# Editing a nanobody against a DUF59 domain-containing protein

The target is a DUF59 domain-containing protein from Actinomycetota.

Target sequence: MAENVTLTTKGSGDSESEDQEIIGIVWSTLSQVYDPELGIDLVSLGLIYDVSKDGDTVNIKMTLTTPGCPASENLPDMAQLSVSFALKDRAKVNLDVVWDPPWDVSMMNPDTAMGLGF

Starting nanobody, numbered sequentially along the chain: QVQLVESGGGLVQPGGSLRLSCAASGFTSSIIVMAWFRQAPGKEREGVSWLLVYGGSATYVDSVKDRFTISRHNANNTVYLQMNMLKPEDTAIYYCAARVNPGGPGIFRDPDYWGQGTQVTVSS

Predicted starting complex, target first:
């Protein structure tokens, strides 16, 4: 029988543990959002620049491969909605599109870059 | 104190197998990506495999696809690289690397932490 004594994990760091779980859900969710033109997820494309939590708000910074591209206009909204749906009432989601540093192919998962011919 | 410790390297004949281990300890931030890189003599260090910790996605460079498998042991924060059908061109120092949150752009290119490396030699 497993001794799995709860004393070692007895709720210490519960708020930090919840923050870590929320951060994990965000990254997992973003890895399932795809660029419709490239068919590659946002995380593999290197478009997610930062995920942080401040109080009950998650802040996401992301970029786009090409400013003003019609095919990617909806990506920030798709990402924000997907994360909001995954988190439900656990946190509010703020997503900013940022341009510094400019995205380039070196930010992609190298396997993904090679598959695209880079 | 953050630490990545590789083990499992050695000498093996072509066609053989090795399993590398990377034990991660001392991390206070969430690890986003665990990765294996390698550096052959006279060459630049190159990525081999990446594991996205959240979501469980594993990727590989073409030269090792179907021969190498990256995996993670949940209970002890250990990442493995199972290397099968080894070739002389796989000879290199293999490094474990980790990217944490928050860390900014370049999560595959720019690991935050590196292990000391373990030698793999594939020779007749």
């Amino acid at each position: 029988m497993a001794e799995n004594v709860t004393l070692t994990t007895k709720g210490s760091g519960d708020s930090e543990s919840e923050d870590q779980e929320i951060i994990g859900i965000v990254w997992s969710t973003l890895s399932q959002v795809y660029d419709p033109e490239l068919g590659i997820d946002l995380v593999s494309l290197g478009l997610i620049y930062d995920v942080s939590k401040d109080g009950d708000t998650v802040n996401i910074k992301m970029t786009l491969t090409t400013p003003g591209c019609p095919a990617s206009e909806n990506l920030p909204d798709m990402a924000q909605l997907s994360v909001s749906f995954a988190l439900k009432d656990r946190a509010k989601v703020n997503l900013d599109v940022v341009w510094d540093p400019p995205w380039d192919v070196s930010m992609m998962n190298p396997d993904t870059a090679m598959g695209l011919g880079f | 104190q953050v630490q990545l410790v590789e083990s499992g390297g050695g000498l093996v004949q072509p066609g053989g197998s090795l399993r590398l281990s990377c034990a991660a300890s001392g991390f206070t931030s969430s690890i986003i990506v665990m990765a294996w890189f390698r550096q052959a003599p006279g060459k630049e260090r190159e990525g081999v495999s990446w594991l996205l910790v959240y979501g469980g996605s594993a990727t590989y460079v073409d030269s090792v696809k179907d021969r190498f498998t990256i995996s993670r042991h949940n209970a002890n924060n250990t990442v493995y690289l199972q290397m099968n059908m080894l070739k002389p061109e796989d000879t290199a120092i293999y490094y474990c690397a980790a990217r944490v949150n928050p860390g900014g752009p370049g999560i595959f290119r720019d690991p935050d932490y590196w292990g000391q490396g373990t030698q793999v030699t594939v020779s007749s």

All structures and binding changes described here are computed predictions, not measurements.

## Round 1: Ile32→Phe

With Ile32→Phe in CDR1, the binder is predicted to hold the target far more loosely. Ile32 rests against the target's Trp27, whereas the variant has no reliably modelled pose. A rigid ring may not fit where the smaller aliphatic side chain meets the indole. The starting design remains the running best.

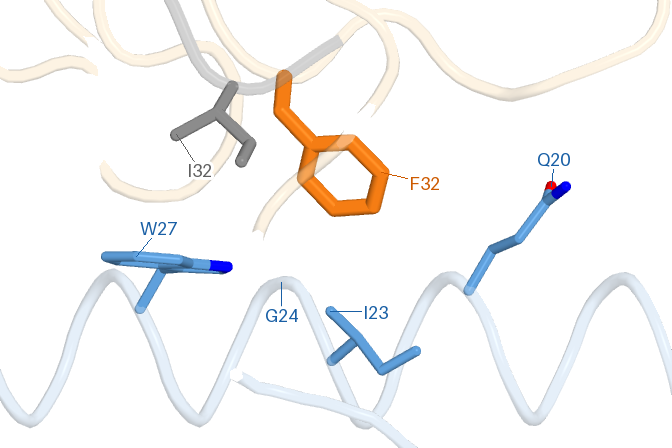
Ile32→Phe, with the old side chain gray, the new one orange, and target residues Gln20, Ile23, Gly24 and Trp27 blue. Each close-up shows one of several predicted models, with close polar atoms joined by dashes; some don't hold up in repeat predictions, and the text doesn't count them.

## Round 2: Asn101→Phe, Gly104→Phe and Phe108→Leu

In the modelled complex, the CDR3 variant combining Asn101→Phe, Gly104→Phe and Phe108→Leu binds far less favorably than the running best. Originally, Asn101 hydrogen-bonds to target Trp27 and the Val51 backbone, Gly104 grazes target Tyr49 and Asp50, and Phe108 covers target Val43, Ser44 and Met108 through Pro110. The variant cannot be placed with confidence, and no single edit can be blamed.

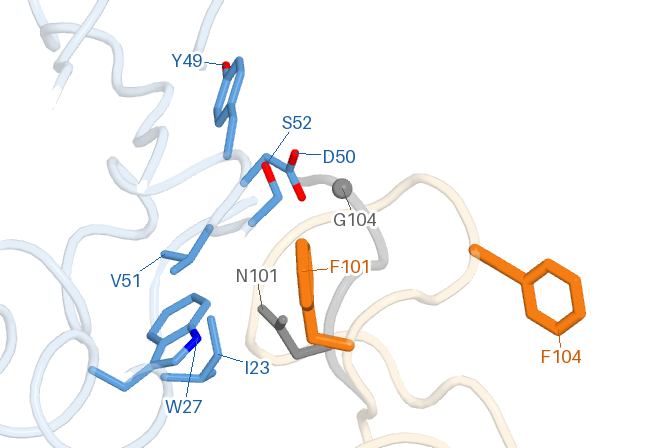
Asn101→Phe and Gly104→Phe, laid onto the earlier pose, near target Trp27, Tyr49, Asp50 and Val51.

## Round 3: Pro102→Gly

The Pro102→Gly mutant looks like an improvement in the prediction and becomes the running best. Both residues only brush target Asp50 and Val51, so the contacts do not explain the gain. Removing proline's backbone constraint may let CDR3 settle more comfortably.

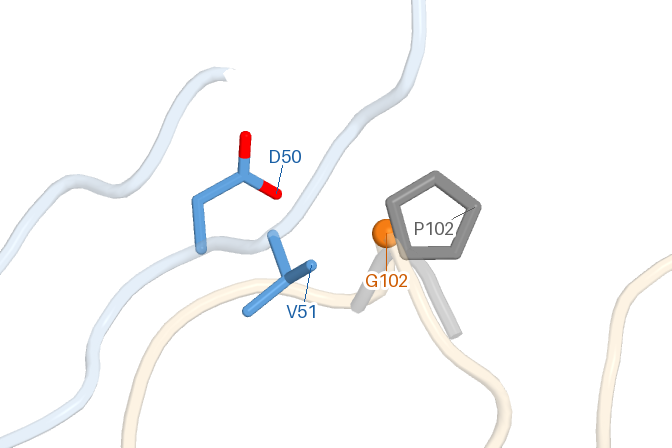
Pro102→Gly beside target Asp50 and Val51.

## Round 4: Arg109→Tyr

Bearing Arg109→Tyr in CDR3, the binder is expected to bind less strongly. Arginine lies against target Ser106 and hydrogen-bonds to it, while tyrosine leans on target Pro110 instead. Binder Asn101 also replaces Ile107 in packing against target Trp27. The new contacts apparently fail to repay those lost.

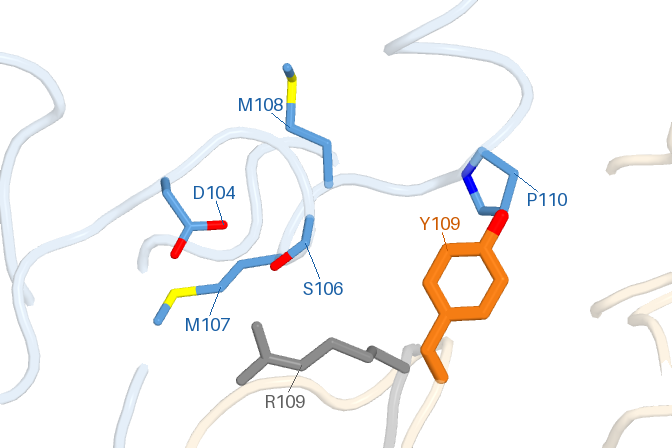
Arg109→Tyr with target Asp104, Ser106 and Pro110.

## Round 5: Asn101→Arg

Once Asn101→Arg is introduced, predicted binding is far looser, and no dependable pose emerges. Asparagine fits against target Ile23 and Val51 while hydrogen-bonding to Trp27 and the Val51 backbone. Arginine can also donate hydrogen bonds, but is probably too long for partners this close.

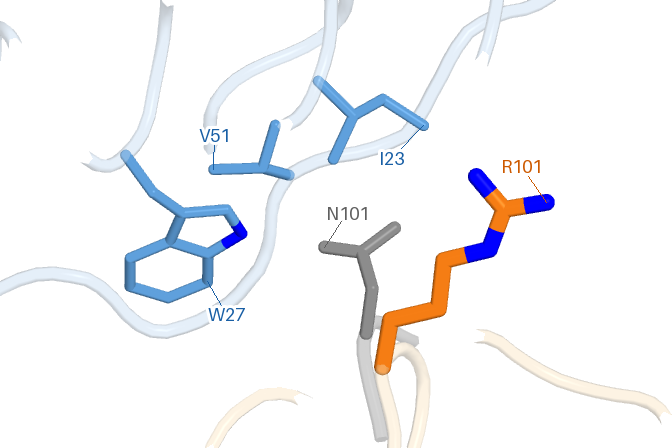
Asn101→Arg among target Ile23, Trp27 and Val51.

## Round 6: Gly106→Leu

Modelled with the target, the Gly106→Leu variant binds less favorably than the running best. Leucine turns a glancing CDR3 contact with target Met107 into real packing, but binder Pro105 loses that same methionine and binder Ile107 loses target Trp27. The added bulk seems to displace its neighbors.

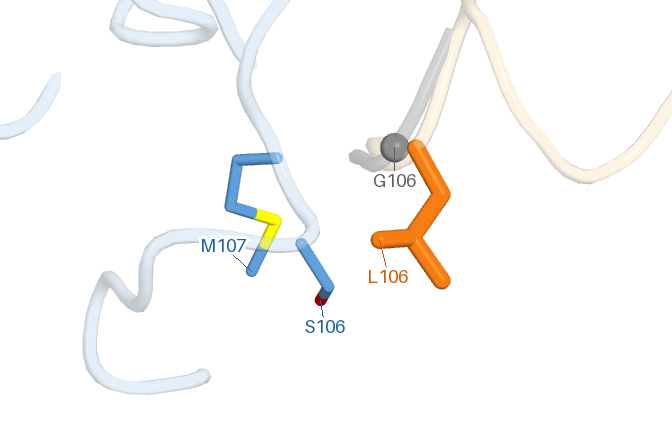
Gly106→Leu beside target Ser106 and Met107.

## Round 7: Gly55→Phe

Gly55→Phe, in CDR2, is predicted to be a step backward. Glycine scarcely reaches target Ser28, while phenylalanine lies against target Ser31 and Gln32. These polar residues may be poor partners for a hydrophobic ring, or the loop may need glycine's flexibility.

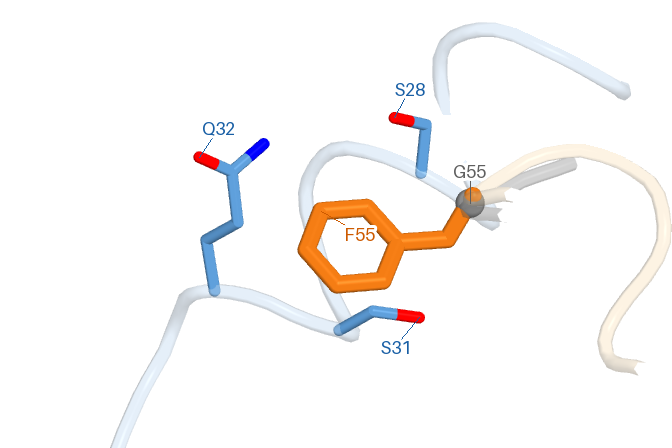
Gly55→Phe with target Ser28, Ser31 and Gln32.

## Round 8: Phe108→Ile

Carrying Phe108→Ile, the binder is computed to bind far less strongly. The phenyl ring spans target Val43, Ser44, Met108, Asn109 and Pro110, and with isoleucine no trustworthy pose is found. A shorter, branched side chain probably cannot bridge these two stretches of the target.

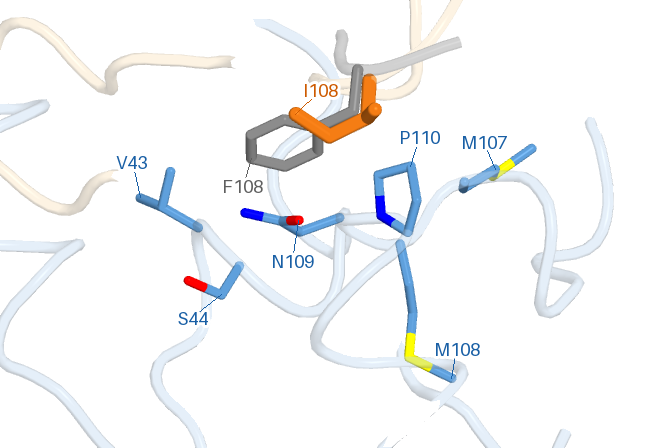
Phe108→Ile amid target Val43, Ser44, Met108, Asn109 and Pro110.

## Round 9: Phe108→Leu

With Phe108→Leu alone, the predicted hold on the target is far looser. Leucine still meets target Met108, Asn109 and Pro110 but gives up Val43 and Ser44. The pose shifts, parting binder Pro105 from target Met107 and breaking binder Arg109's hydrogen bond to target Ser106. Hydrophobicity alone appears insufficient here.

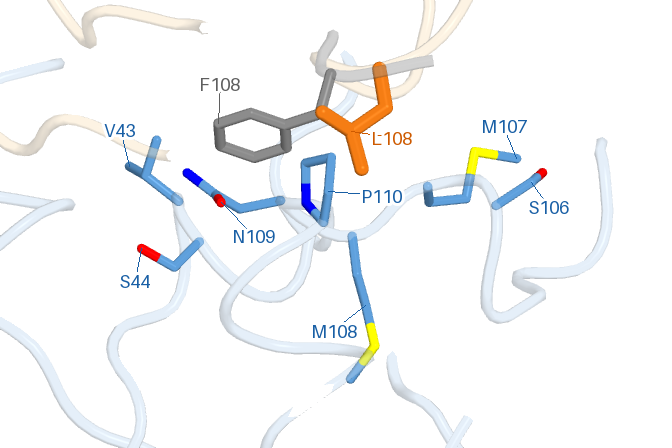
Phe108→Leu with target Val43, Ser44 and Ser106 through Pro110.

## Round 10: Thr59→Glu

In the computed complex, the Thr59→Glu variant binds less favorably than the running best. This CDR2 position loses its hydrogen bond to target Asn109 and now puts a negative charge near target Asp111. Binder Asp62 also loses contact with target Met114. Repulsion and the missing bond plausibly both contribute.

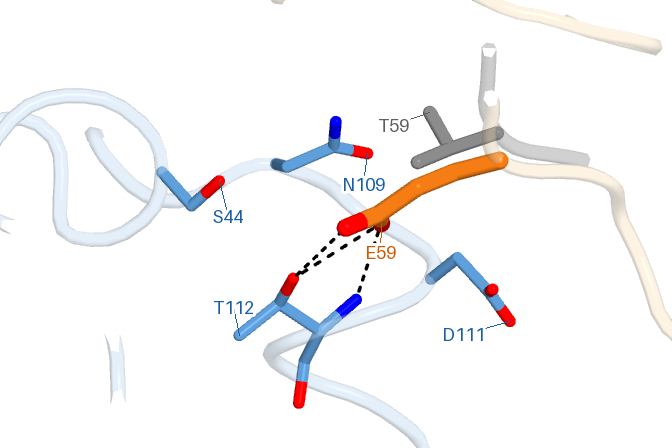
Thr59→Glu near target Ser44, Asn109, Asp111 and Thr112.

## Round 11: Leu52→Val

The Leu52→Val mutant looks essentially neutral in the prediction. Shortening this CDR2 side chain leaves only a marginal contact with target Val43, suggesting that leucine's packing there contributes little. The running best keeps Leu52.

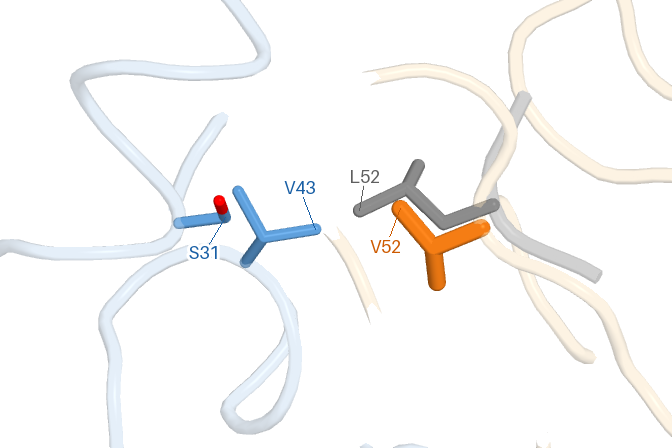
Leu52→Val beside target Ser31 and Val43.

## Round 12: Trp50→Thr, Asn101→Ile and Gly102→Val

Bearing Trp50→Thr, Asn101→Ile and Gly102→Val, the binder is predicted to bind far less strongly, and its pose is uncertain. The edits remove the CDR2 ring resting on target Pro110, eliminate the amide that bonds to target Trp27 and Val51, and add bulk near target Asp50. Any of these could matter, and their effects cannot be separated.

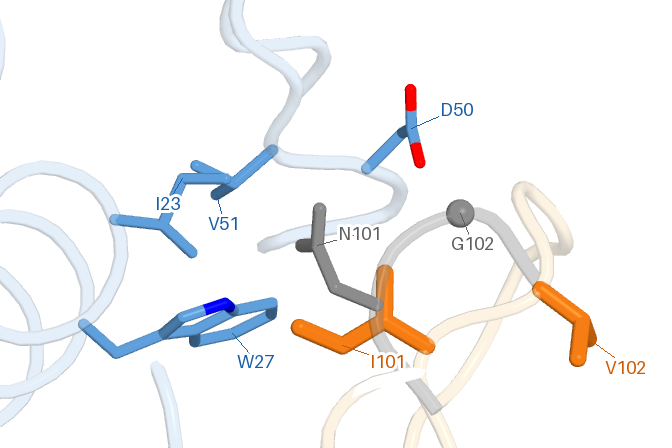
Asn101→Ile and Gly102→Val with target Ile23, Trp27, Asp50 and Val51.

## Round 13: Phe108→Tyr

Once Phe108→Tyr is made, the binder is expected to bind more tightly, and the edit joins Gly102 in the running best. Tyrosine still bridges target Val43 and the Asn109–Pro110 stretch, although packing with Ser44 and Met108 drops away in this model. Keeping the ring probably preserves the fit, but no new hydrogen bond appears to explain the gain.

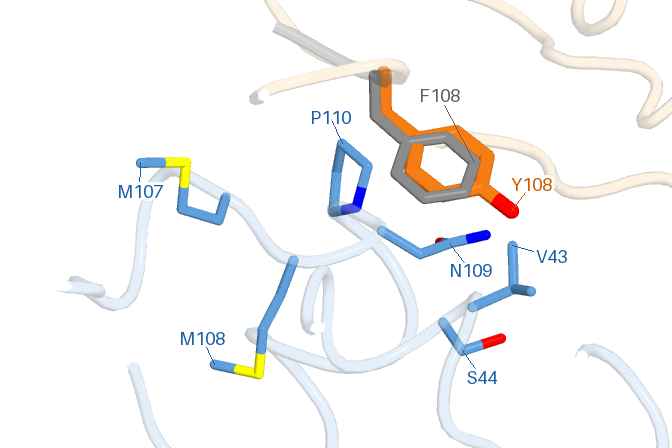
Phe108→Tyr amid target Val43, Ser44, Met108, Asn109 and Pro110.

## Round 14: Arg109→Asn

As modelled, the Arg109→Asn variant binds less favorably than the running best. Asparagine hydrogen-bonds to the backbone of target Ser106 but lacks arginine's packing against that residue. Taken with the tyrosine result, this suggests that the position suits a long, flexible donor, perhaps helped by positive charge.

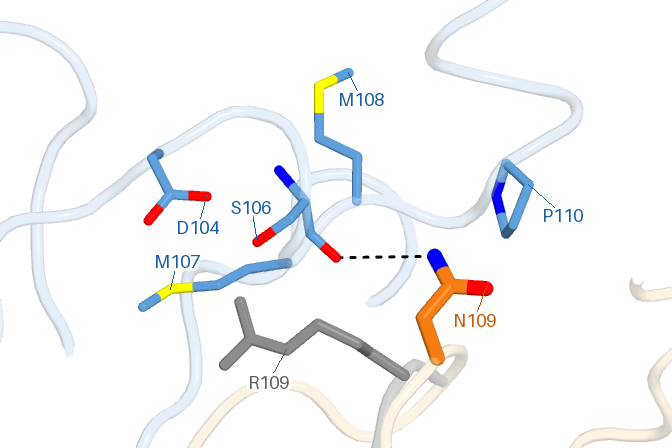
Arg109→Asn near target Asp104, Ser106 and Met107.

## Round 15: Trp50→Met

Trp50→Met is predicted to be a large step backward. Methionine still touches target Pro110, but binder Thr59 loses its hydrogen bond to target Asn109. Proline rings stack well on aromatic faces, and the rigid indole may also brace nearby residues as a flexible chain cannot.

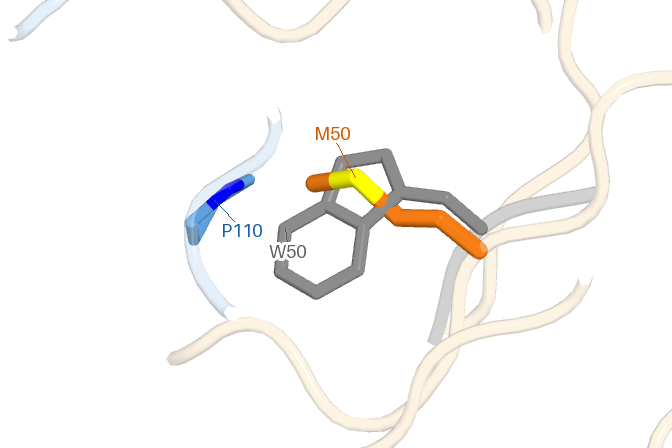
Trp50→Met against target Pro110.

## Round 16: Val33→Met, Asn101→Ser and Gly102→Ser

In the predicted complex, the variant with Val33→Met, Asn101→Ser and Gly102→Ser binds more favorably than the running best, and all three edits are carried forward. Ser101 keeps the hydrogen bonds to target Trp27 and Val51, packs against Trp27, and adds a backbone-to-backbone bond with Val51. Position 33, in CDR1, has no steady target contact before or after, and Ser102 only skims target Asp50 through Ser52.

Binder Ser30 takes over the contact with target Ile23, and the Gly104 backbone gains a hydrogen bond to target Asp50. Meanwhile, binder Tyr54 leaves target Trp27 and Ser28, and Thr59 leaves target Asp111. CDR3 may now lie closer along the target's strand, though no one edit can be credited.

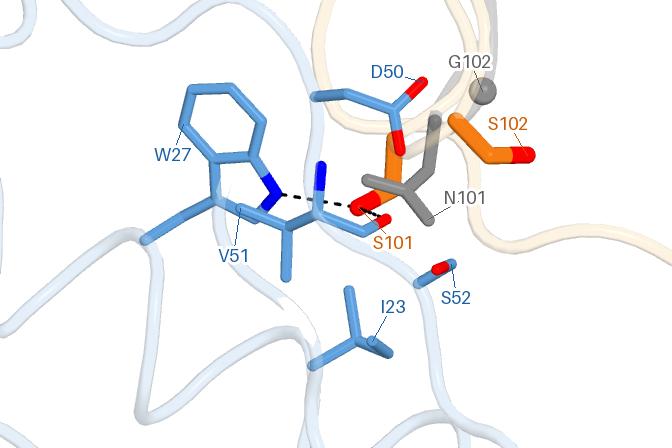
Asn101→Ser and Gly102→Ser with target Ile23, Trp27, Asp50, Val51 and Ser52.

## Round 17: Ser30→His

Carrying Ser30→His in CDR1, the binder has about the same predicted binding strength. Histidine keeps the contact with target Ile23 and also reaches Asp19 and Gln20, but touching these polar residues seems to add little. Ser30 stays.

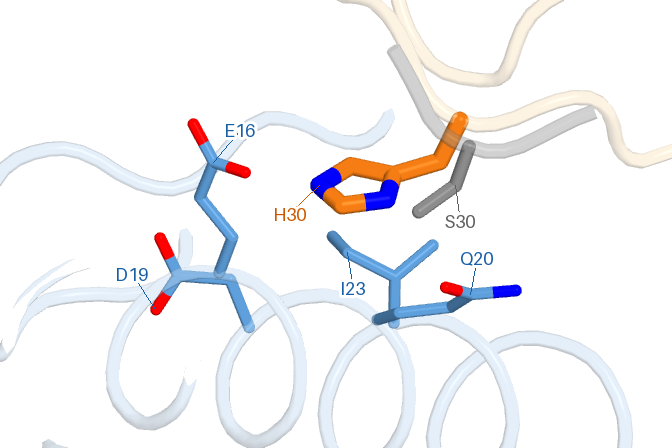
Ser30→His near target Glu16, Asp19, Gln20 and Ile23.

## The resulting design

The overall best is the design from round 16, predicted to bind far better than the start. It carries Val33→Met, Asn101→Ser, Pro102→Ser (by way of glycine) and Phe108→Tyr.

Final sequence: QVQLVESGGGLVQPGGSLRLSCAASGFTSSIIMMAWFRQAPGKEREGVSWLLVYGGSATYVDSVKDRFTISRHNANNTVYLQMNMLKPEDTAIYYCAARVSSGGPGIYRDPDYWGQGTQVTVSS

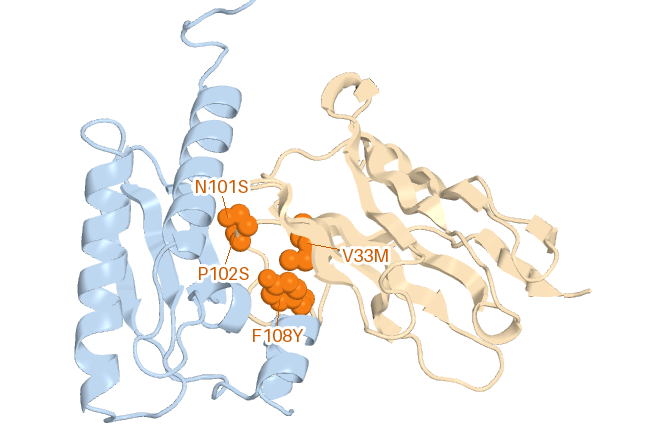
The final complex, with the target pale blue, the binder pale orange and the side chains that differ from the start as orange spheres.

## What this target wants from a binder

The predictions favor aromatic side chains around target Pro110: tryptophan at binder position 50 and tyrosine, ahead of phenylalanine, at 108. They favor a small hydrogen-bonding residue at 101, facing target Trp27 and Val51, within a CDR3 whose backbone bonds to the target's Tyr49–Val51 strand. Binder Thr59 and Arg109 supply hydrogen bonds to target Asn109 and Ser106, respectively.

The best design also keeps binder Ile32 and Ile107 against target Trp27, Pro105 against target Tyr49, Pro101 and Met107, and a salt bridge from Lys65 to target Asp111. Of these binder positions, only 32 is tested directly.

The predictions disfavor nonaromatic replacements at binder positions 50 and 108, added bulk at 32, 55, 101 and 106, proline at 102, and a negative charge at 59. Extra contact is not in itself rewarded, particularly when it costs the packing and hydrogen bonds already in place.